# Nanobody substitutions against an Actinomycetes SUKH-3 domain-containing protein

The starting design was a 126-residue nanobody with no reliably modelled position on its target, a SUKH-3 domain-containing protein from Actinomycetes. All structures and binding effects here are computational estimates that would require experimental testing.

Target sequence: MSEERERRWSAETDRVLRQVGWYPGRSVSTAEWENTLREHGGFEIHEAARRFLAEFGGLESTERGPGQTMARMGFTLDPTVAEWEEEIFDVLSEEAGTNLYPIGEADRRNLYLGIAPNGEVYVGMDSVTQLAETADEALEKLVEGIR

Starting nanobody: EVQLQASGGGLVQAGGSLRLSCAASGRIDYIIAMAWFRQAPGKEREFVTAIGWKKGRTSYTDSVKGRFTISRDNAKNTVYLEMNSLKPEDTAVYYCATREPRGFGRGPFRERFQYWGQGTQVTVSS

The predicted pose of the binder on its target:
């Protein structure tokens, strides 16, 4: 009876992710997103992005209200929000010091979400901030309103 | 605001060629892509082709690949659509449109392209 065991995220995060369509072992095709972003911006997907999008791509949360340290932001895990936005992602990547691949948006399209080859997740528009060191932590922060 | 002026449509026999133009004016500093869409009678407006504004990367719908070419003239803020090997199925009103960054202007921005020109009719006879 230990809650310390290797849980990916909190019970609340698990509830929201399942509510929006996630389930353990989820795997969706990333091919159409990869092709779109290659043709509409020259983005080249890396392995961490492919793994993230295969599990979580296409999910959308519109939950609103108070979060733990800030209001909950809606998010959409559709990488094609960044099509034709390669110049923005070039700037975000330069500031982050790593090659960010688009994985979605947050805050009603005010913020892009990007993932690095090492799995770190960043959020930004005019400037970039590391949201989390892992995708699981990033999802928990987005779902529960944690900065 | 961006204003778009499309021109160059007309009547042509199947197998023929046309060149469409779309000139942009106004607040053009925010344009990141320009595109052509078309709408045949009784159908929804559909994507044809687009070009990235700075790097010039192009994209085409499958039915026009190899027959249509989009290009741009940096000095005139104009994009062109060279249409070759035209088919009766290409008959439509052709519209040009521009896209700006999603974060610009904040708000519920649902359409991918914000500014549209008036259409120009292309008719391909058998």
């Amino acid at each position: 009876m230990s809650e310390e065991r290797e849980r990916r995220w909190s019970a609340e995060t698990d509830r929201v992710l399942r509510q929006v369509g996630w389930y353990p072992g989820r795997s969706v095709s990333t091919a159409e997103w990869e092709n779109t972003l290659r043709e509409h911006g020259g983005f080249e997907i890396h392995e961490a992005a492919r793994r993230f999008l295969a599990e979580f791509g296409g999910l959308e949360s519109t939950e609103r209200g108070p979060g733990q340290t800030m209001a909950r932001m809606g998010f959409t895990l559709d990488p094609t929000v960044a099509e034709w936005e390669e110049e923005i992602f070039d700037v975000l990547s330069e500031e982050a010091g790593t090659n960010l691949y688009p994985i979605g948006e947050a805050d009603r399209r005010n913020l892009y979400l990007g993932i690095a080859p090492n799995g770190e997740v960043y959020v930004g528009m005019d400037s970039v901030t590391q949201l989390a060191e892992t995708a699981d932590e990033a999802l928990e922060k987005l779902v529960e309103g944690i900065r | 605001e961006v204003q778009l002026q499309a021109s160059g449509g007309g009547l042509v026999q199947a197998g023929g060629s046309l060149r469409l133009s779309c000139a942009a004016s106004g607040r053009i500093d925010y344009i990141i892509a320009m595109a052509w869409f078309r709408q045949a009678p009784g159908k929804e407006r559909e994507f044809v082709t687009a070009i990235g504004w700075k790097k010039g990367r192009t994209s085409y719908t499958d039915s026009v690949k190899g027959r249509f070419t989009i290009s741009r003239d940096n000095a005139k803020n104009t994009v062109y659509l060279e249409m070759n090997s035209l088919k009766p199925e290409d008959t439509a009103v052709y519209y040009c449109a521009t896209r700006e960054p999603r974060g610009f202007g904040r708000g519920p921005f649902r359409e991918r392209f914000q500014y549209w020109g008036q259409g120009t009719q292309v008719t391909v006879s058998s």

Numbering is sequential along each chain and follows no antibody scheme. Each candidate was made from, and compared with, the best design so far, called the reference. Substitutions always refer to the nanobody, and CDR1, CDR2 and CDR3 are its binding loops.

## Glycine 103 to serine and arginine 110 to glutamate

Neither CDR3 residue had an assignable contact. Predicted binding was essentially unchanged. The pose stayed uncertain despite the charge reversal, and the starting design remained the reference.

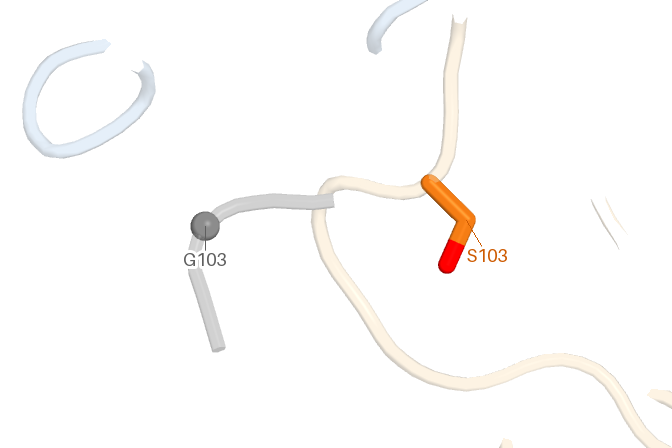
Glycine 103 to serine, with the old binder overlaid on the new pose (old side chain gray, new orange); target residues, blue in these close-ups, are too distant to appear. Here and below, any dashes link polar atoms that lie close in one sampled model; the text goes by what most predictions agree on, which may be fewer bonds.

## Arginine 99 to alanine, phenylalanine 109 to glutamine and arginine 112 to glutamate

These large CDR3 side chains had no established partners. The candidate underperformed in silico. Its placement was also unreliable, so the loss could not be traced to any one substitution.

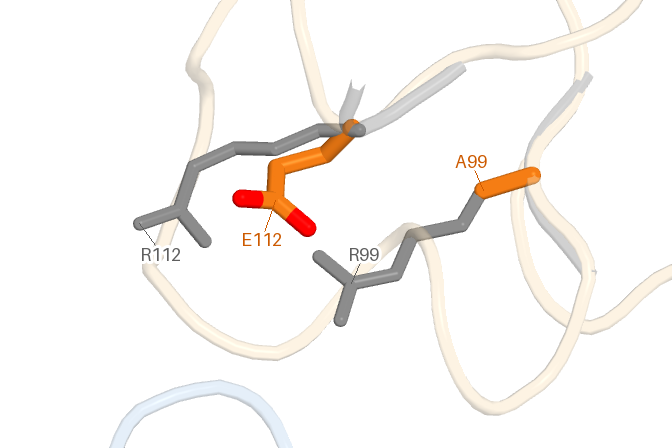
Arginine 99 to alanine and arginine 112 to glutamate, with the old binder overlaid on the new pose and no target residue nearby.

## Arginine 102 to glutamate

This substitution reversed a CDR3 charge whose contacts were unknown. Predicted binding was weaker. No dependable pose emerged, although repulsion from this acidic target was a plausible cause.

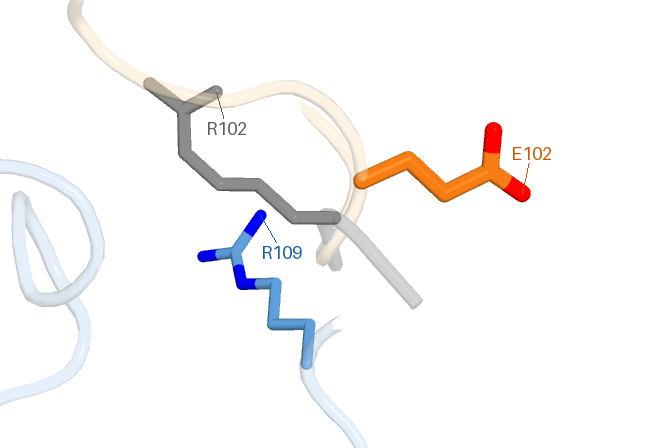
Arginine 102 to glutamate near target Arg109, with the old binder overlaid on the new pose.

## Isoleucine 51 to valine and arginine 112 to leucine

Neither Ile51 in CDR2 nor Arg112 in CDR3 could be placed against the target. The candidate performed comparably in silico. Its pose was still unresolved, and the reference was kept.

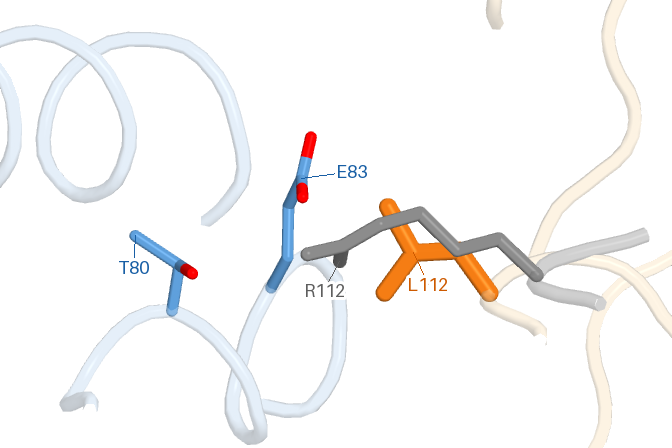
Arginine 112 to leucine, with target Thr80 and Glu83.

## Arginine 106 to lysine and glycine 107 to valine

These CDR3 neighbors had no defined contacts. Predicted binding barely moved. The pair preserved the charge and restricted a flexible backbone, but did not settle the pose and was not retained.

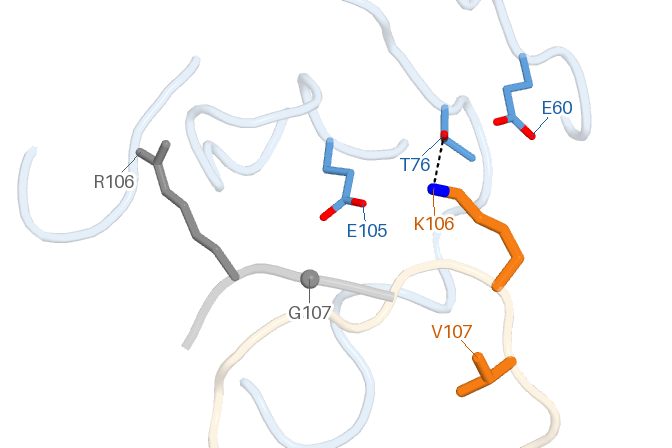
Arginine 106 to lysine and glycine 107 to valine near target Glu60, Thr76 and Glu105, with the old binder overlaid on the new pose.

## Glycine 52 to alanine and arginine 57 to valine

What these CDR2 residues touched was unknown. Together, the substitutions weakened predicted binding. Without a trustworthy pose, the added methyl group and the lost charge could not be told apart as causes.

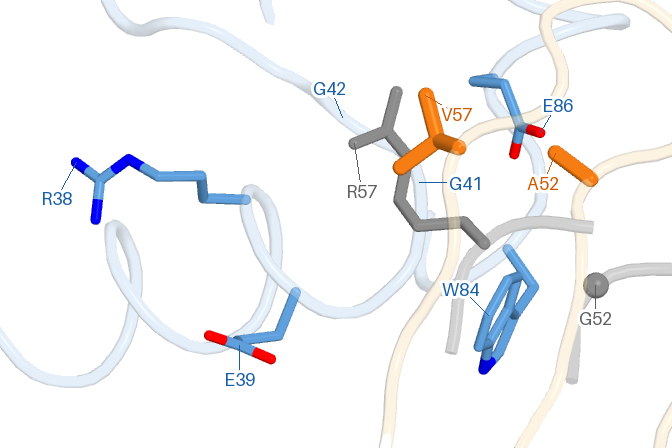
Glycine 52 to alanine and arginine 57 to valine, with target Arg38, Glu39, Trp84 and Glu86.

## Glycine 52 to asparagine, lysine 54 to glycine and lysine 55 to leucine

All three residues lay in CDR2, without identifiable partners. The candidate underperformed the reference in silico. Removing two positive charges may have reduced attraction to the target, but the uncertain pose offered no confirmation.

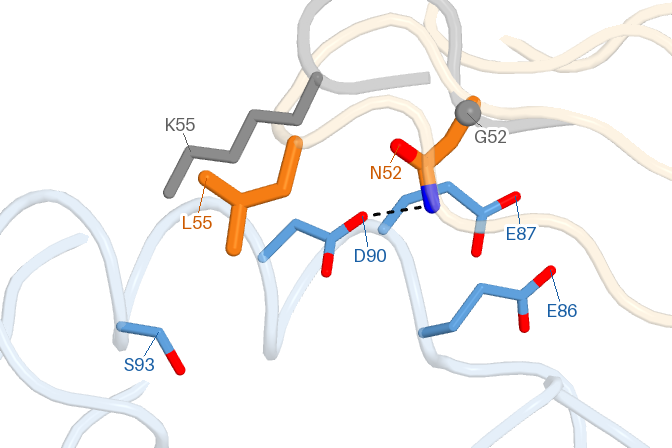
Glycine 52 to asparagine and lysine 55 to leucine near target Glu86, Glu87 and Asp90, with the old binder overlaid on the new pose.

## Arginine 57 to tryptophan

Here CDR2 Arg57, its contacts still undefined, was changed alone. Weaker binding was predicted. The pose remained doubtful, but the result suggested that aromatic bulk could not replace a flexible, positive side chain.

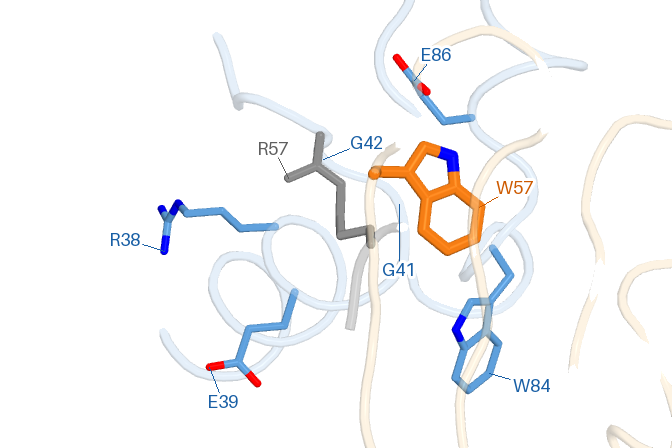
Arginine 57 to tryptophan, with target Arg38, Glu39, Trp84 and Glu86.

## Arginine 99 to valine

Arg99, at the start of CDR3, had no known partner. Predicted binding stayed about level. The arginine therefore seemed dispensable, but valine brought no stable placement and was not adopted.

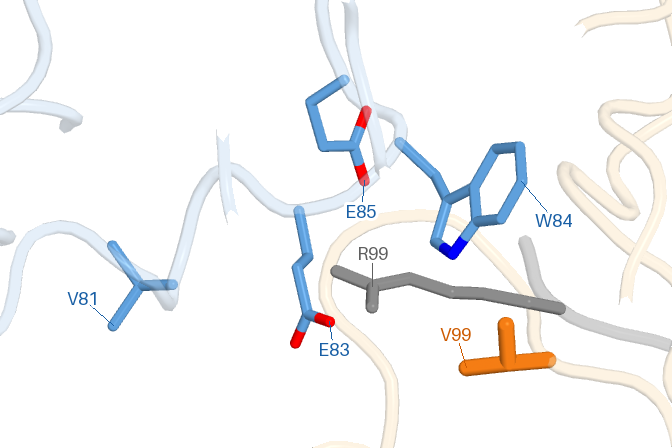
Arginine 99 to valine, with target Val81, Glu83, Trp84 and Glu85.

## Arginine 57 to tyrosine, serine 59 to glutamine and arginine 112 to glutamine

No contacts could be assigned to these two CDR2 residues or to Arg112 in CDR3. The combination underperformed in silico, again without a credible pose. Every candidate lacking Arg57 had now fared worse, although only tryptophan had been tested alone.

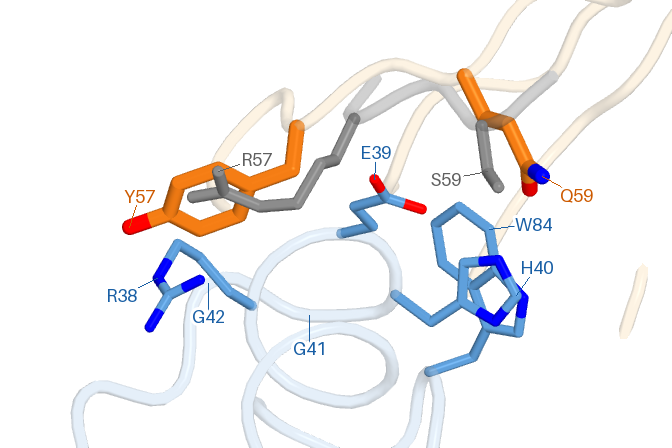
Arginine 57 to tyrosine and serine 59 to glutamine, with target Glu39, His40, Gly41 and Trp84.

## Arginine 99 to tyrosine

This substitution put an aromatic side chain at CDR3 position 99, where arginine had no defined contact. Predicted binding was stronger, and the candidate became the reference.

The nanobody now had a well-defined pose, with Tyr99 hydrogen bonded to target Glu85. Since valine had made no difference, simply removing arginine was an unlikely explanation. Tyrosine's rigid ring and hydrogen-bonding ability probably suited the site better than either.

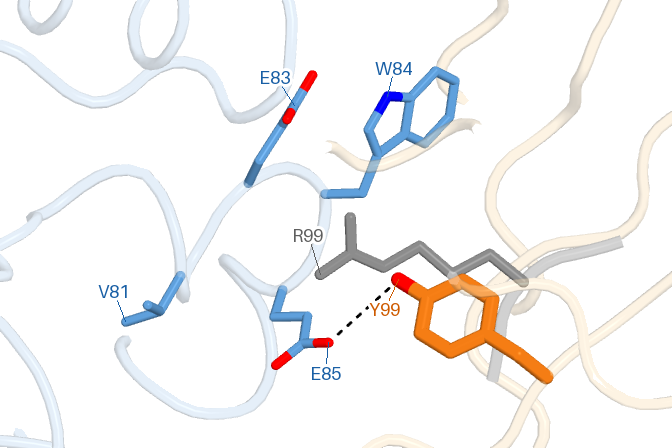
Arginine 99 to tyrosine, with target Val81, Glu83, Trp84 and Glu85.

## Phenylalanine 109 to leucine

In the new reference, CDR3 Phe109 rested against target Glu83 and Trp84. The leucine candidate underperformed in silico and was discarded. It also lost the defined pose. Leucine kept the hydrophobic character, so the broad, flat ring was probably what suited this surface.

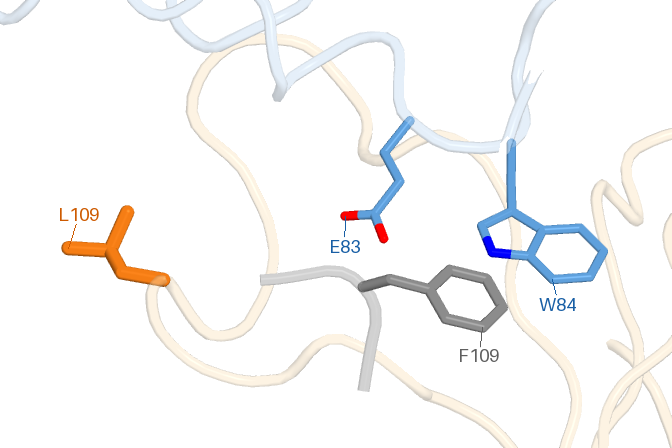
Phenylalanine 109 to leucine beside target Glu83 and Trp84, with the variant overlaid on the earlier design's pose.

## Isoleucine 32 to valine and glycine 105 to proline

Ile32 in CDR1 lay against target Glu85, while Gly105 in CDR3 only grazed target Arg109. The pair outperformed the reference in silico and was carried forward.

Val32 and Pro105 made the same contacts as their predecessors, and Tyr99 gained packing against Glu85. The smaller valine may have made room for the tyrosine, or proline may have stiffened CDR3 in a useful shape. Neither was tested alone.

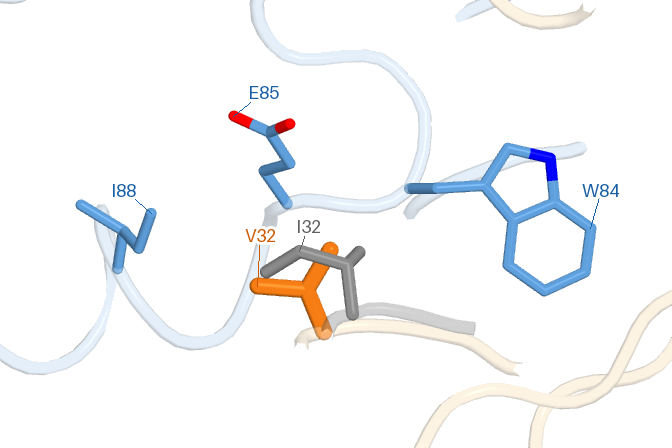
Isoleucine 32 to valine, with target Trp84, Glu85 and Ile88.

## Arginine 102 to glycine

CDR3 Arg102 packed against target Met125 and formed a salt bridge with target Asp126. Removing its side chain weakened predicted binding, so arginine stayed.

Gly102 hardly reached Met125, and the salt bridge was gone. Nanobody Lys55 also lost its packing and backbone hydrogen bond with target Glu87, and Tyr99 its packing on Glu85. These wider losses suggested that a substantial side chain at 102 helped seat the whole nanobody.

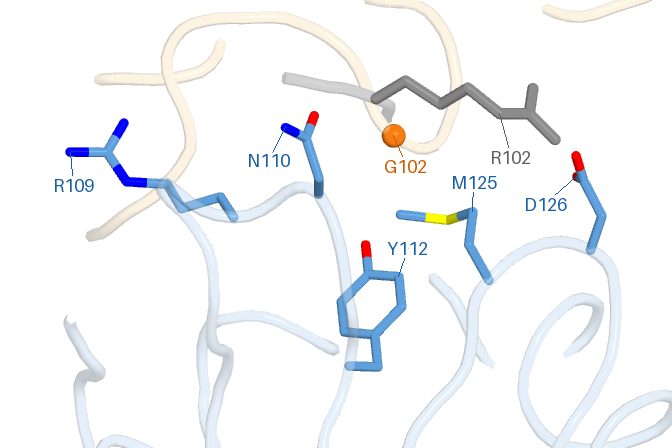
Arginine 102 to glycine, with target Arg109, Asn110, Tyr112, Met125 and Asp126.

## Lysine 55 to arginine and phenylalanine 104 to serine

Lys55 in CDR2 had packing and a backbone hydrogen bond with target Glu87, plus a salt bridge to target Asp90. Phe104 in CDR3 leaned on target Arg108. Stronger binding was predicted for this candidate, which became the reference.

Arg55 kept the packing and salt bridge but not the backbone bond. Ser104 exchanged the Arg108 contact for a hydrogen bond to target Arg109. Elsewhere, nanobody Pro101 gained packing on Glu85, and Arg102 a hydrogen bond to target Asn110. The small, polar serine may have let CDR3 settle closer, though its contribution could not be separated from that of Arg55.

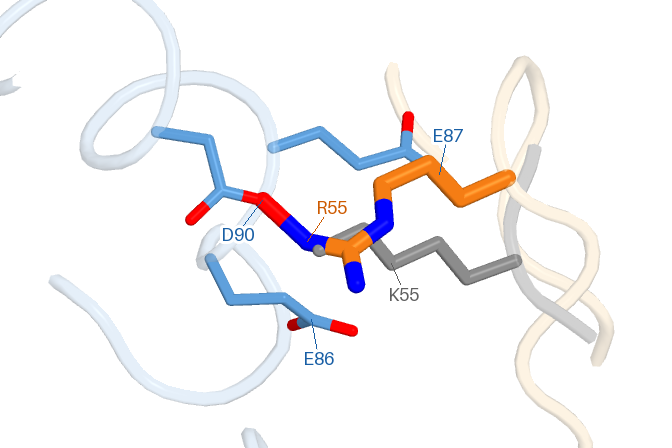
Lysine 55 to arginine, with target Glu86, Glu87 and Asp90.

## Proline 101 to leucine, arginine 102 to phenylalanine and glycine 107 to proline

Within CDR3, Pro101 packed against target Glu85 and Ile88 and had a backbone hydrogen bond with target Arg109. Arg102 bonded to target Asn110 and Asp126, while Gly107 had no consistent contact. The candidate outperformed the reference in silico and replaced it.

The pose shifted. Leu101 lay against target Glu87 and Ile88, Phe102 covered Ile88, Val91 and Asp126, and Pro107 brushed Arg109. Nanobody Ala33, Ser104 and Pro105 gained packing on target Trp84, Asn110 and Arg109, respectively. The hydrogen bonds from Tyr99 to Glu85 and Ser104 to Arg109 disappeared, as did a salt bridge from nanobody Arg106 to target Glu60.

Burial of the hydrophobic Ile88 and Val91 plausibly outweighed these polar losses, although no single substitution could be credited. Taken with the glutamate and glycine results, this suggested that position 102 favored a large, non-acidic side chain, which need not be positive.

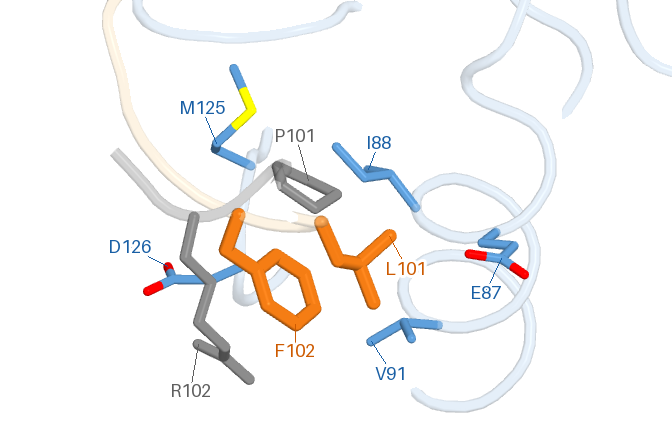
Proline 101 to leucine and arginine 102 to phenylalanine near target Glu87, Ile88, Val91 and Asp126, with the old binder overlaid on the new pose.

## Isoleucine 51 to histidine and lysine 54 to glycine

In CDR2, Ile51 made only marginal contact with target Trp84, as did Lys54 with target Glu87. Predicted binding was much weaker, and the reference was kept.

Both light contacts persisted, while nanobody Ala33 lost its packing on Trp84. These small changes did not explain so large a drop. Position 51 usually faces the nanobody core, so histidine may have disturbed the loop's support. The lost charge or added flexibility at 54 could also have contributed.

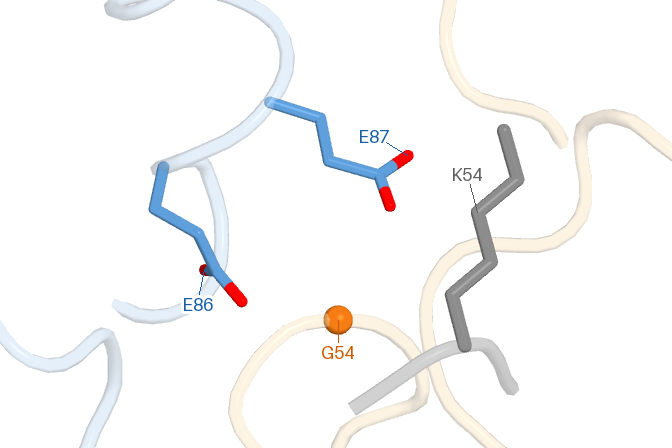
Lysine 54 to glycine, with target Glu86 and Glu87.

## Isoleucine 51 to arginine and arginine 106 to tyrosine

Ile51 in CDR2 just skimmed target Trp84. Arg106 in CDR3 packed against target Glu85, Tyr112 and Met125, formed a salt bridge with Glu85, and was tied to target Arg109 by backbone hydrogen bonds. The candidate underperformed by a wide margin in silico and was rejected.

It no longer had a reliable pose. Tyrosine could not reproduce the salt bridge, and arginine at 51 may have forced a charge into the core. Either could have accounted for the loss.

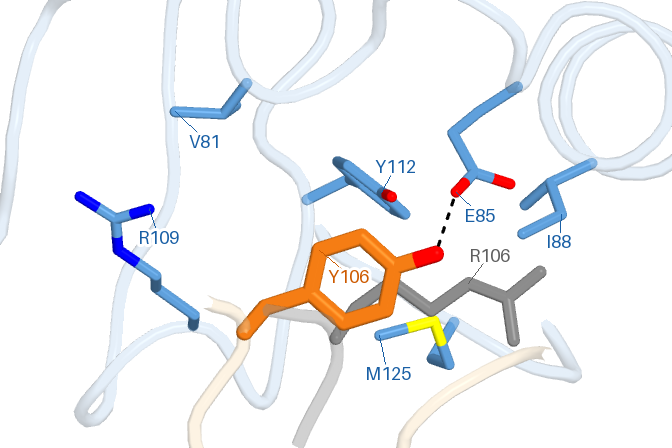
Arginine 106 to tyrosine, with target Glu85, Ile88, Arg109, Tyr112 and Met125.

## Final design and target preferences

The best design was the candidate that introduced Leu101, Phe102 and Pro107, and it also carried Val32, Arg55, Tyr99, Ser104 and Pro105. It far outperformed the starting design in silico and had a confidently modelled interface.

Final nanobody: EVQLQASGGGLVQAGGSLRLSCAASGRIDYIVAMAWFRQAPGKEREFVTAIGWKRGRTSYTDSVKGRFTISRDNAKNTVYLEMNSLKPEDTAVYYCATYELFGSPRPPFRERFQYWGQGTQVTVSS

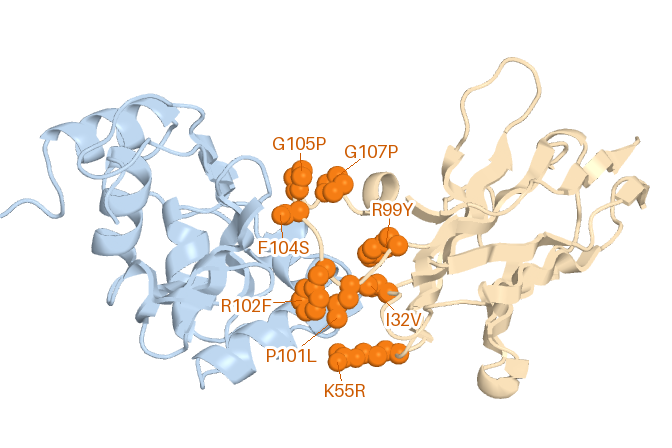
The final complex, with the target pale blue, the nanobody pale orange and side chains that differ from the start as orange spheres.

The predictions favored a binder that covered the target's hydrophobic side chains while pairing with the acidic ones around them. Target Trp84 was enclosed by nanobody Ala33, Ala50, Arg57, Ser59 and Phe109, with an aromatic ring preferred at 109. Large hydrophobic residues at 101 and 102 suited target Ile88 and Val91.

Arginines supplied the salt bridges: Arg55 to target Asp90, Arg57 to Glu86, and both Arg106 and Arg112 to Glu85. Arg112 also hydrogen bonded to the backbone of target Val81 and Glu83. Compact residues suited the neighboring target loop, where Ser104 hydrogen bonded to Asn110 and Pro105 and Pro108 lay against Arg109. Tyrosine at 99 was favored for first establishing a pose, although its hydrogen bond did not persist.

The predictions disfavored leucine at 109, glycine or glutamate at 102, and replacement of Arg57. Polar or charged residues at 51, glycine at 54 and tyrosine at 106 appeared in the largest predicted losses and also warranted caution, though none was tested alone.